# Mutations in an antibody Fv modelled against a Pseudomonas peptidase

The target was a peptidase from Pseudomonas, possibly a single domain of it.

Target sequence: MPLTKANQQLRRDLKAIALNLEQSCVDLGKLAEKLSDADAIALAGLVGTLYEESSRLAGYADEVKARRIVRGKAQ

Starting Fv, numbered sequentially along each chain: VH: EVQLVESGGGLVQPGGSLRLSCAASGFTYDDYSMHWVRQAPGKGLEWVASIRTSNGKTYYADSVKGRFTISADTSKNTAYLQMNSLRAEDTAVYYCARSPSPGSRSSDVYWGQGTLVTVSS VL: DIQMTQSPSSLSASVGDRVTITCRASQSIHYPLAWYQQKPGKAPKLLIYSDRRLQSGVPSRFSGSRSGTDFTLTISSLQPEDFATYYCQQEDLLGIWTFGQGTKVEIK

Predicted starting complex, target first:
């Protein structure tokens, strides 16, 4: 069965946020070229964290598609 | 359509020098890194050096630092590896590779077919 | 500074078997991990990038996953053309690459 309209939108939103976070990681990597090696390494921890959050959100979008996460009706 | 071709390999005595070239073609204009990766006979892959074309920064494996120099001529789409003070343990197939900016999650990584360097008496 | 510990160093499996190869990163910082396939006399071929993303043209029987600093390449149903050596690889924010030691997959 197809997803409800609410769950289709939820899946799209999760994918969009994940993509935006991934793009932010790319942009930060490009900015890191202007940093000292030490500062770039320090930035890597933050970039890695953002990348992990992006991966989690992409995973949640997959769970919406598989109906393991379901948005119900608001009261 | 994208190609990397290594050249300059050959037989050299210990203490000698070689210059490897990696000519690139079919690439779109972009910020990228060039790498040299070597593989000794029967052994695994070992990263040797990289250069980021946007700022000219270079990095080297400890095993080659002070002996090898990576450079690029972006007008010719060519990267080079100057190898000095060669040792027997430098014997390997040398691959060049092109990757997007560091921190990128892009799949645009390309490899050449390798050039053999043999360091032997 | 980063070390990638890859296991096993070799394995033998039959066509149709599920094969799992593991890499462990020495540091907790999450750098994207790639998996490469290499056949004798050939350059490495990218299979998986960014931990689990499948490179274009790579069969869907290949998959990658991550749990903390442990990364896994899985071949769901081994085919004769999958006889090769597999390497994991990370790139840090400077552009320095680190490879695992390799896993040779032999078909019985």

All structures and binding effects described here were predicted by computation, and none was measured.

## Round 1: L:H30Y + L:R53Y

With L:H30Y + L:R53Y, predicted binding was reduced relative to the starting design, which remained the running best. (H: and L: mark the antibody's heavy and light chains; unprefixed residues belong to the target.) L:His30 in CDR-L1 had packed against Tyr51 and Glu52, while L:Arg53 in CDR-L2 had formed a salt bridge with Glu22. The variant could not be placed reliably on the target. Tyrosine cannot supply the positive charge that paired with Glu22, which may have mattered.

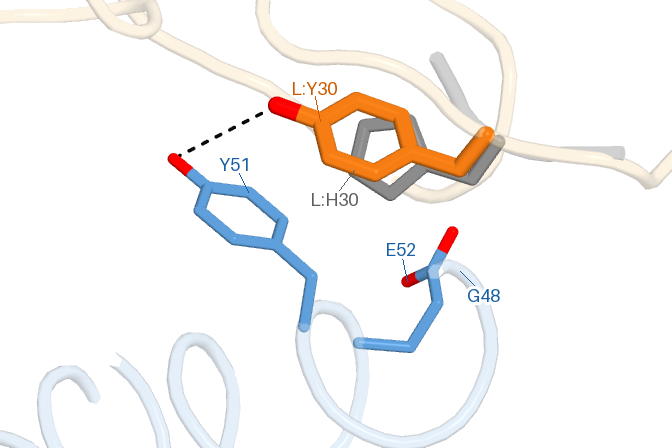
L:H30Y near Gly48, Tyr51 and Glu52, with the old side chain in gray, the new one in orange and target residues in blue. Dashes in these pictures mark polar contacts in a single prediction; the text goes by what most predictions agree on, which may be fewer bonds.

## Round 2: H:R52W + L:H30I

The pair H:R52W + L:H30I was disfavored by the calculation. H:Arg52 in CDR-H2 had both lain against Glu33 and formed a salt bridge with it, whereas tryptophan offers bulk without charge. Isoleucine removed the ring that L:His30 had presented to Tyr51 and Glu52. No dependable binding mode emerged, and either mutation could have been responsible.

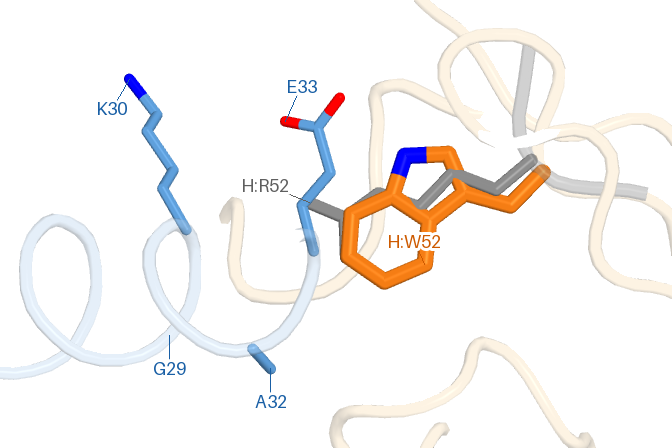
H:R52W beside Gly29, Lys30, Ala32 and Glu33.

## Round 3: H:Y59S + H:R105L

For H:Y59S + H:R105L, the predicted effect was negative. H:Tyr59 in CDR-H2 had rested on Asp37 and hydrogen-bonded to it, and H:Arg105 in CDR-H3 had packed against Glu22 and Tyr51. The variant's position was too uncertain to assign new contacts. Serine keeps a hydroxyl but is probably too short to stand in for tyrosine.

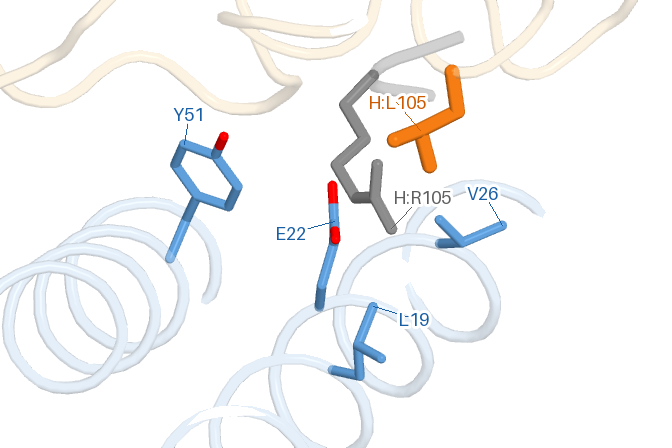
H:R105L among Leu19, Glu22, Val26 and Tyr51.

## Round 4: H:R105L + L:H30Y

Combining H:R105L + L:H30Y left predicted binding essentially unchanged, so the starting design was retained. H:Leu105 kept the arginine's contacts with Glu22 and Tyr51 and added the nonpolar Val26. L:Tyr30 still met Glu52 but exchanged Tyr51 for Gly48, and L:Leu93 lost contact with Ala32. Since these mutations were tolerated together, suspicion for the earlier losses shifted toward their former partners, L:R53Y and H:Y59S.

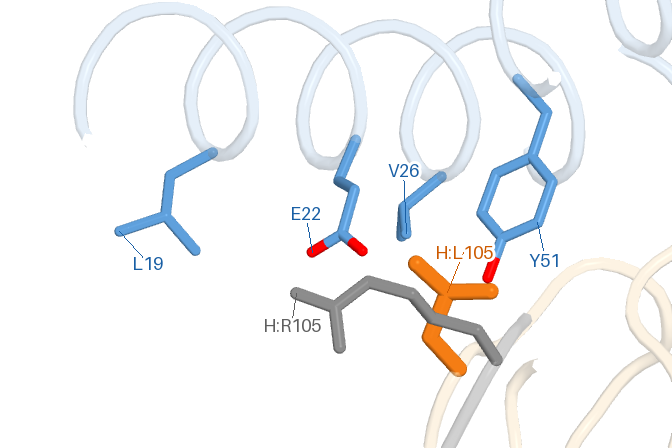
H:R105L with Leu19, Glu22, Val26 and Tyr51 around it.

## Round 5: L:L93M

The single mutation L:L93M improved predicted binding and was carried into a new running best. In CDR-L3, L:Leu93 had packed against Ala32, Leu43 and Ala44; methionine kept Ala44 and reached Val47. This helical patch of the target is hydrophobic, and a longer, unbranched side chain may have followed its surface more comfortably than leucine did.

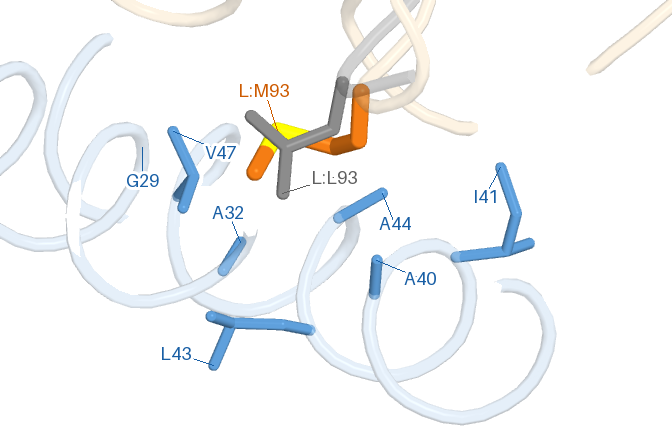
L:L93M against a surface that includes Ala32, Leu43, Ala44 and Val47.

## Round 6: L:L94I

At the next CDR-L3 position, L:L94I had a negative predicted effect and was discarded. Leucine and isoleucine both packed against Asp37 and Ile41, so the contacts did not explain the difference. Isoleucine branches closer to the backbone, which might have suited the loop less well.

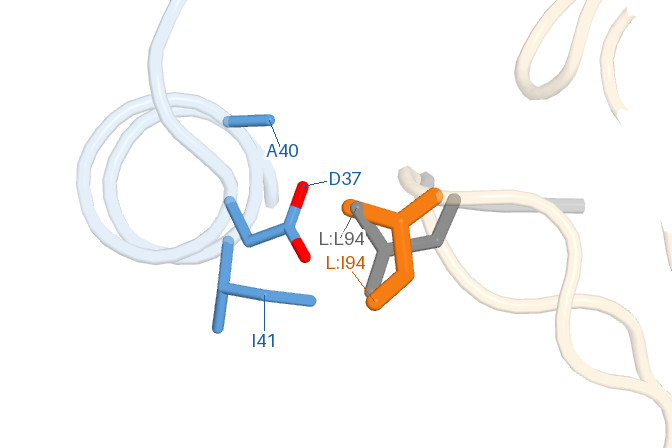
L:L94I next to Asp37, Ala40 and Ile41.

## Round 7: H:R105K + L:D92Q

The calculation was run on H:R105K + L:D92Q and strongly disfavored the pair. In the running best, H:Arg105 had lain against Tyr51, while L:Asp92 in CDR-L3 had made no persistent contact with the target. Lysine preserved the positive charge but lacked arginine's flat guanidinium group, and glutamine removed a negative charge. With no trustworthy model of the complex, the two effects could not be separated.

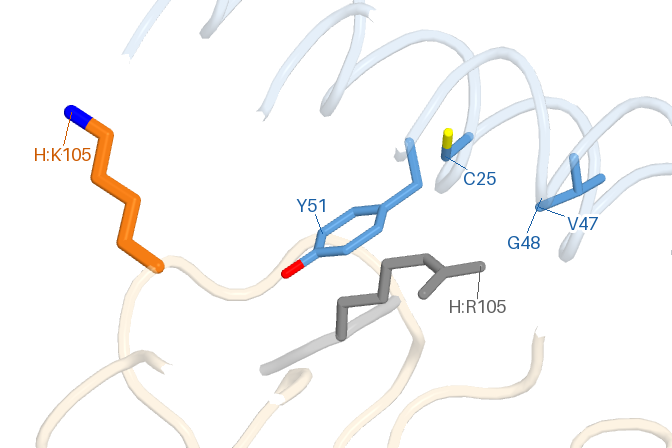
H:R105K near Cys25, Val47, Gly48 and Tyr51, with the variant superimposed on the earlier design's pose.

## Round 8: L:D92L

Tested alone, L:D92L sharply reduced predicted binding. Again the antibody found no reliable placement, although the original aspartate had not consistently touched the target. Direct contacts therefore offered no explanation. L:Asp92 may have supported the conformation of CDR-L3, a role that could also account for the result with glutamine.

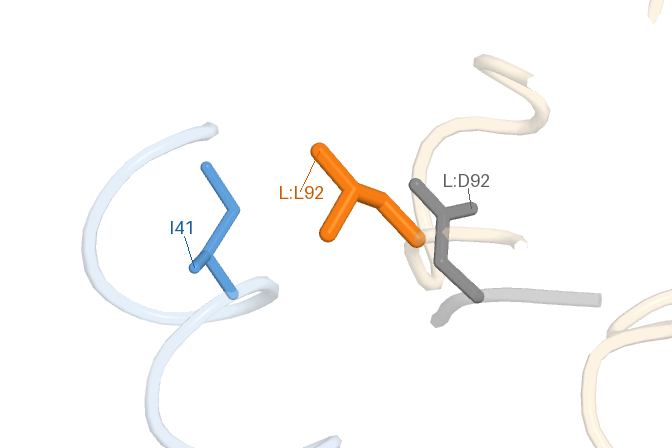
L:D92L in relation to Ile41.

## Round 9: H:R105Y + L:P32G

H:R105Y + L:P32G was favored by the calculation, and both mutations joined L:L93M in the running best. H:Tyr105 packed against Glu22, where the arginine had met Tyr51. In CDR-L1, L:Pro32 had no longer held a stable target contact, and glycine only grazed Tyr51.

The surrounding contacts shifted. L:Tyr31 gained Val47 and Tyr51, L:His30 moved from Tyr51 and Glu52 to Ala44, and L:Ile29 lost Ala44. Removing the rigid proline may have let the loop settle differently on the helix, although neither mutation was tested alone.

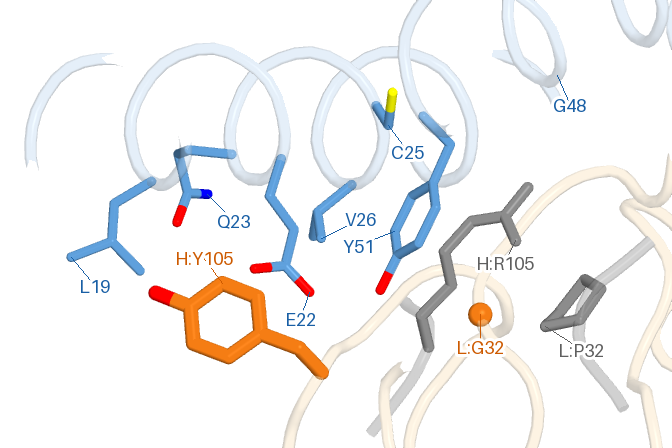
H:R105Y + L:P32G with target residues including Glu22, Val26, Gly48 and Tyr51.

## Round 10: H:R52Y + L:Y31N

For H:R52Y + L:Y31N, the predicted effect was strongly negative. H:Tyr52 retained neither the arginine's salt bridge nor its packing with Glu33. L:Tyr31 had covered Cys25, Val47 and Tyr51, but the smaller, polar asparagine merely brushed Tyr51, and L:Ser50 lost its hydrogen bond to that residue. A new hydrogen bond from L:Ser28 to Glu52 and packing of L:His30 on Val47 apparently could not offset the loss of both a charge pair and a hydrophobic contact surface.

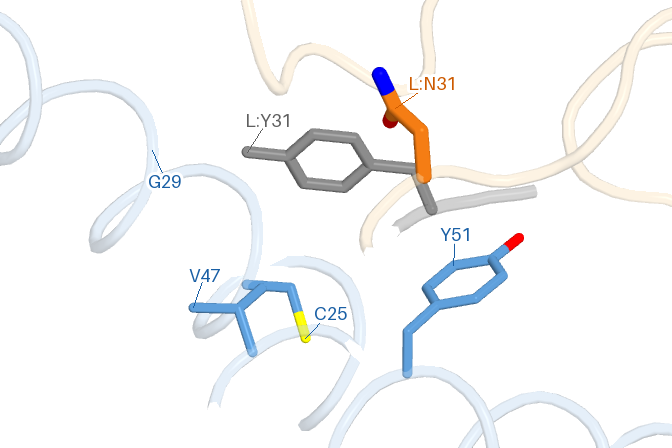
L:Y31N facing Cys25, Gly29, Val47 and Tyr51.

## Round 11: H:D31Y + L:L94H

After H:D31Y + L:L94H, predicted binding was greatly reduced. H:Asp31 in CDR-H1 had formed a salt bridge with Lys30 while lying close to the like-charged Glu33, so tyrosine would remove an attraction along with a possible repulsion. Histidine put a polar ring where L:Leu94 had packed against Asp37 and Ile41. Both changes were plausible liabilities, but the modelled complex was too uncertain to distinguish them.

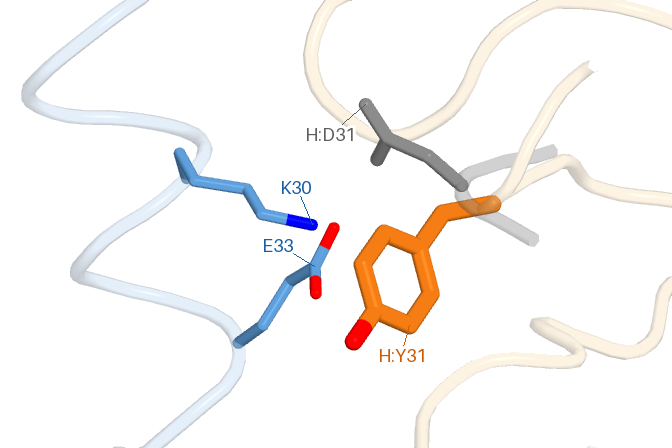
H:D31Y near Lys30 and Glu33, with the variant overlaid on the earlier design's pose.

## Round 12: L:D51S

L:D51S, in CDR-L2, was heavily disfavored by the calculation. The aspartate had hydrogen-bonded to Ser55, whereas serine made no lasting target contact. Elsewhere, L:Ser50 lost its hydrogen bond to Glu22, H:Tyr105 switched from Glu22 to Tyr51, and the salt bridge between H:Asp31 and Lys30 disappeared. Because only one residue had changed, these wider effects suggested that the carboxylate helped position the whole antibody.

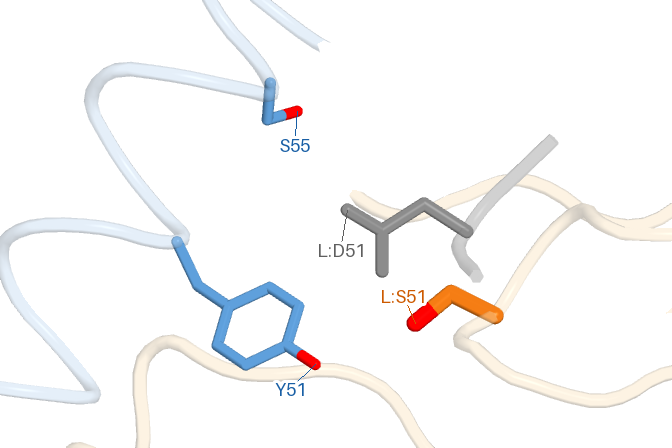
L:D51S alongside Tyr51 and Ser55.

## Round 13: H:Y105K + L:G32M

The pair H:Y105K + L:G32M had a large negative predicted effect. H:Lys105 kept the packing on Glu22 and added Val26, but formed no salt bridge. L:Met32 lacked even the glycine's faint contact with Tyr51. In CDR-L2, the hydrogen bonds from L:Ser50 to Glu22 and Tyr51 and from L:Asp51 to Ser55 were lost. In their place, the L:Ser50 backbone bonded to Tyr51, L:Arg52 packed on Ser55, and framework L:Arg66 paired with Glu52. Added bulk at L:32 may have forced this less favorable arrangement.

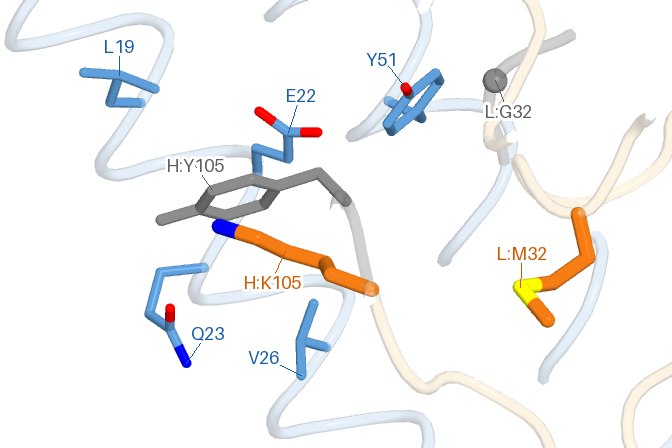
H:Y105K + L:G32M near Leu19, Glu22, Val26 and Tyr51.

## Round 14: L:G32N + L:M93F

With L:G32N + L:M93F, predicted binding fell markedly. Asparagine gave up the glycine's marginal contact with Tyr51. L:Met93 had by now packed against Ala32, Ala40, Ala44 and Val47, and phenylalanine extended this to Gly29 and Leu43. H:Tyr105 also gained hydrogen bonds to Glu22 and Tyr51 and packing on the latter. However, H:Asp31 lost its salt bridge to Lys30, H:Lys57 its hydrogen bond to the Leu35 backbone, and L:Ser50 its bond to Glu22. Either larger side chain could have displaced these polar contacts, and broader packing did not compensate.

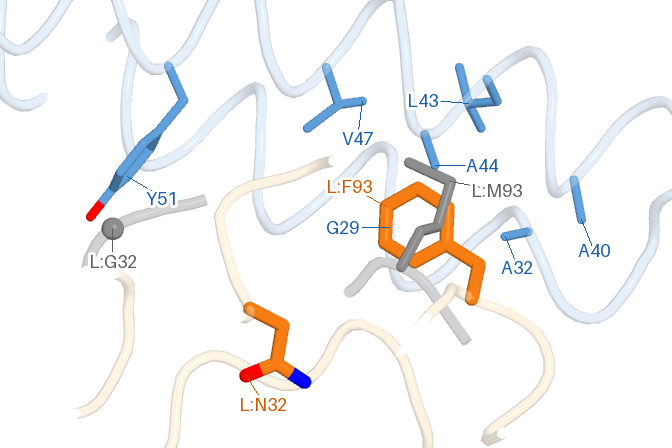
L:M93F + L:G32N with target residues including Ala32, Leu43, Ala44, Val47 and Tyr51.

## Round 15: H:Y105Q + L:Y31R

The predicted effect of H:Y105Q + L:Y31R was strongly negative. Glutamine scarcely reached Glu22, against which H:Tyr105 had packed. Arginine gave up the hold of L:Tyr31 on Cys25 and Val47 and only skimmed Tyr51. The H:Asp31 salt bridge to Lys30 and the L:Ser50 hydrogen bond to Tyr51 were also lost. Like asparagine before it, arginine seemed a poor substitute for an aromatic ring on this largely nonpolar patch.

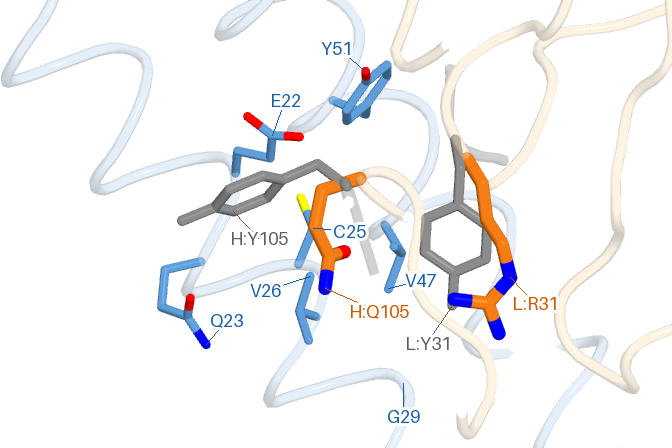
L:Y31R + H:Y105Q near Glu22, Cys25, Val26, Val47 and Tyr51.

## Round 16: H:R52K + H:Y105L

H:R52K + H:Y105L improved predicted binding, and the variant became the running best. Lysine preserved both the packing and the salt bridge with Glu33, consistent with a need for positive charge that tryptophan and tyrosine had not met. H:Leu105 packed against Tyr51 instead of Glu22, giving its nonpolar side chain an aromatic partner. H:Asp31 no longer lay close to Glu33, possibly easing repulsion. L:Ser50 gained a backbone hydrogen bond to Tyr51 but lost its bond to Glu22, and L:Tyr31 released Tyr51. The gain could not be assigned to either mutation alone.

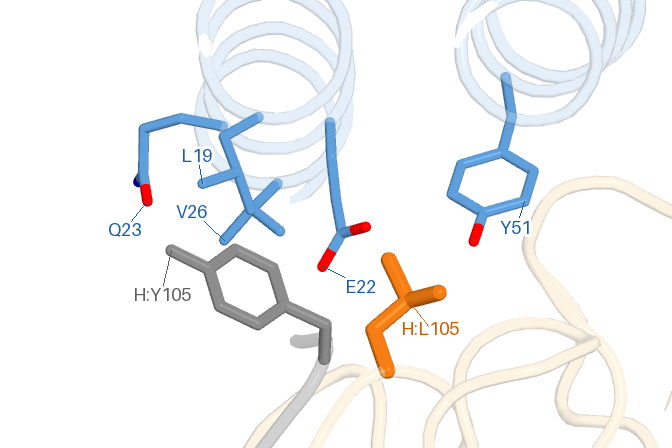
H:Y105L amid Leu19, Glu22, Gln23, Val26 and Tyr51.

## Round 17: H:K57L + L:G32N

Introducing H:K57L + L:G32N reduced predicted binding severely. H:Lys57 in CDR-H2 had formed a salt bridge with Asp37 and a hydrogen bond to the backbone of Leu35, in a target loop. A leucine side chain can do neither. Asparagine again replaced the glycine at the edge of Tyr51. The calculation yielded no credible placement, and both changes may have contributed.

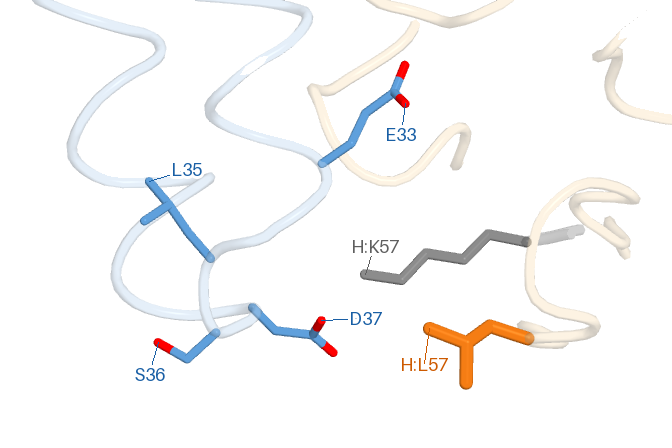
H:K57L by Glu33, Leu35, Ser36 and Asp37.

## Round 18: L:Y31V + L:G32Q

The adjacent mutations L:Y31V + L:G32Q were strongly disfavored by the calculation. L:Tyr31 had packed against Cys25 and Val47, and L:Gly32 had lightly touched Tyr51, but neither replacement held a consistent contact. Valine, though hydrophobic, was probably too short. The heavy chain lost its salt bridges to Lys30 and Glu33, along with the packing of H:Lys52 on Glu33. H:Ser101 instead hydrogen-bonded to Glu33, H:Leu105 reached Val26, and L:Arg66 paired with Glu52, suggesting a shifted interface.

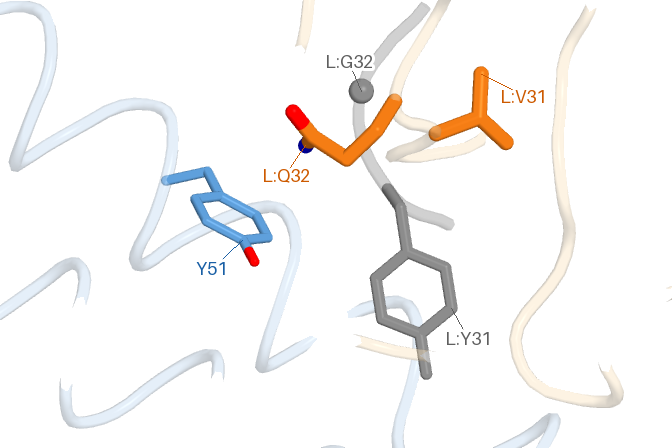
L:Y31V + L:G32Q near Tyr51, with the old binder superimposed on the new pose.

## The final design

The overall best design came from round 16 and differed from the start by H:R52K + H:R105L + L:P32G + L:L93M. Its predicted binding was greatly improved over the starting Fv, and its interface was modelled with confidence.

Final sequence: VH: EVQLVESGGGLVQPGGSLRLSCAASGFTYDDYSMHWVRQAPGKGLEWVASIKTSNGKTYYADSVKGRFTISADTSKNTAYLQMNSLRAEDTAVYYCARSPSPGSLSSDVYWGQGTLVTVSS VL: DIQMTQSPSSLSASVGDRVTITCRASQSIHYGLAWYQQKPGKAPKLLIYSDRRLQSGVPSRFSGSRSGTDFTLTISSLQPEDFATYYCQQEDMLGIWTFGQGTKVEIK

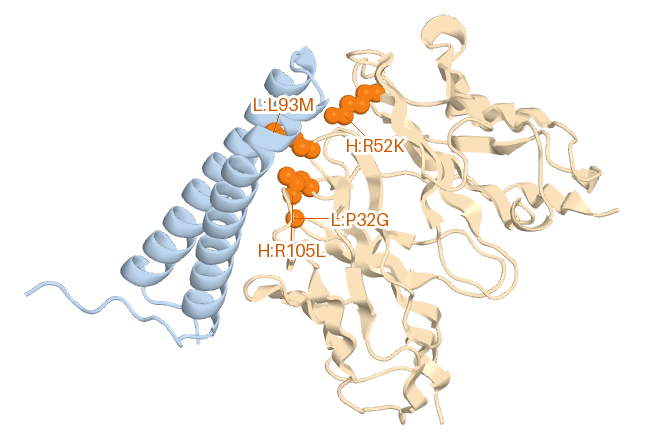
The whole final complex, with the target in pale blue, the binder in pale orange and the side chains that differ from the start as orange spheres.

## What the target wanted from a binder

The predictions favored polar and positively charged residues around Glu33 and Asp37. H:Lys52 paired with Glu33, supported by hydrogen bonds from H:Ser54 and H:Asn55, while H:Lys57 and H:Tyr59 held Asp37. Nearby, H:Asp31 complemented Lys30. CDR-L2 supplied a second polar region, in which L:Arg53 paired with Glu22, L:Arg52 paired with Asp62, and L:Asp51 hydrogen-bonded to Ser55.

Between these regions, the calculation favored hydrophobic side chains of the appropriate shape: flexible methionine at L:93 for Leu43, Ala44 and Val47, leucine at L:94 for Ile41, and tyrosine at L:31 for Cys25 and Val47. Leucine or tyrosine at H:105 and glycine at L:32 accompanied gains, although always in paired mutations.

The clearest changes to avoid, each disfavored on its own, were L:D51S, L:D92L and, less severely, L:L94I. Evidence from pairs also argued against aromatic residues at H:52, lysine or glutamine at H:105, removing the ring at L:31, enlarging L:Gly32, and giving up the side chains that engaged Asp37. Broader packing was not enough to improve predicted binding when the surrounding salt bridges and hydrogen bonds were lost.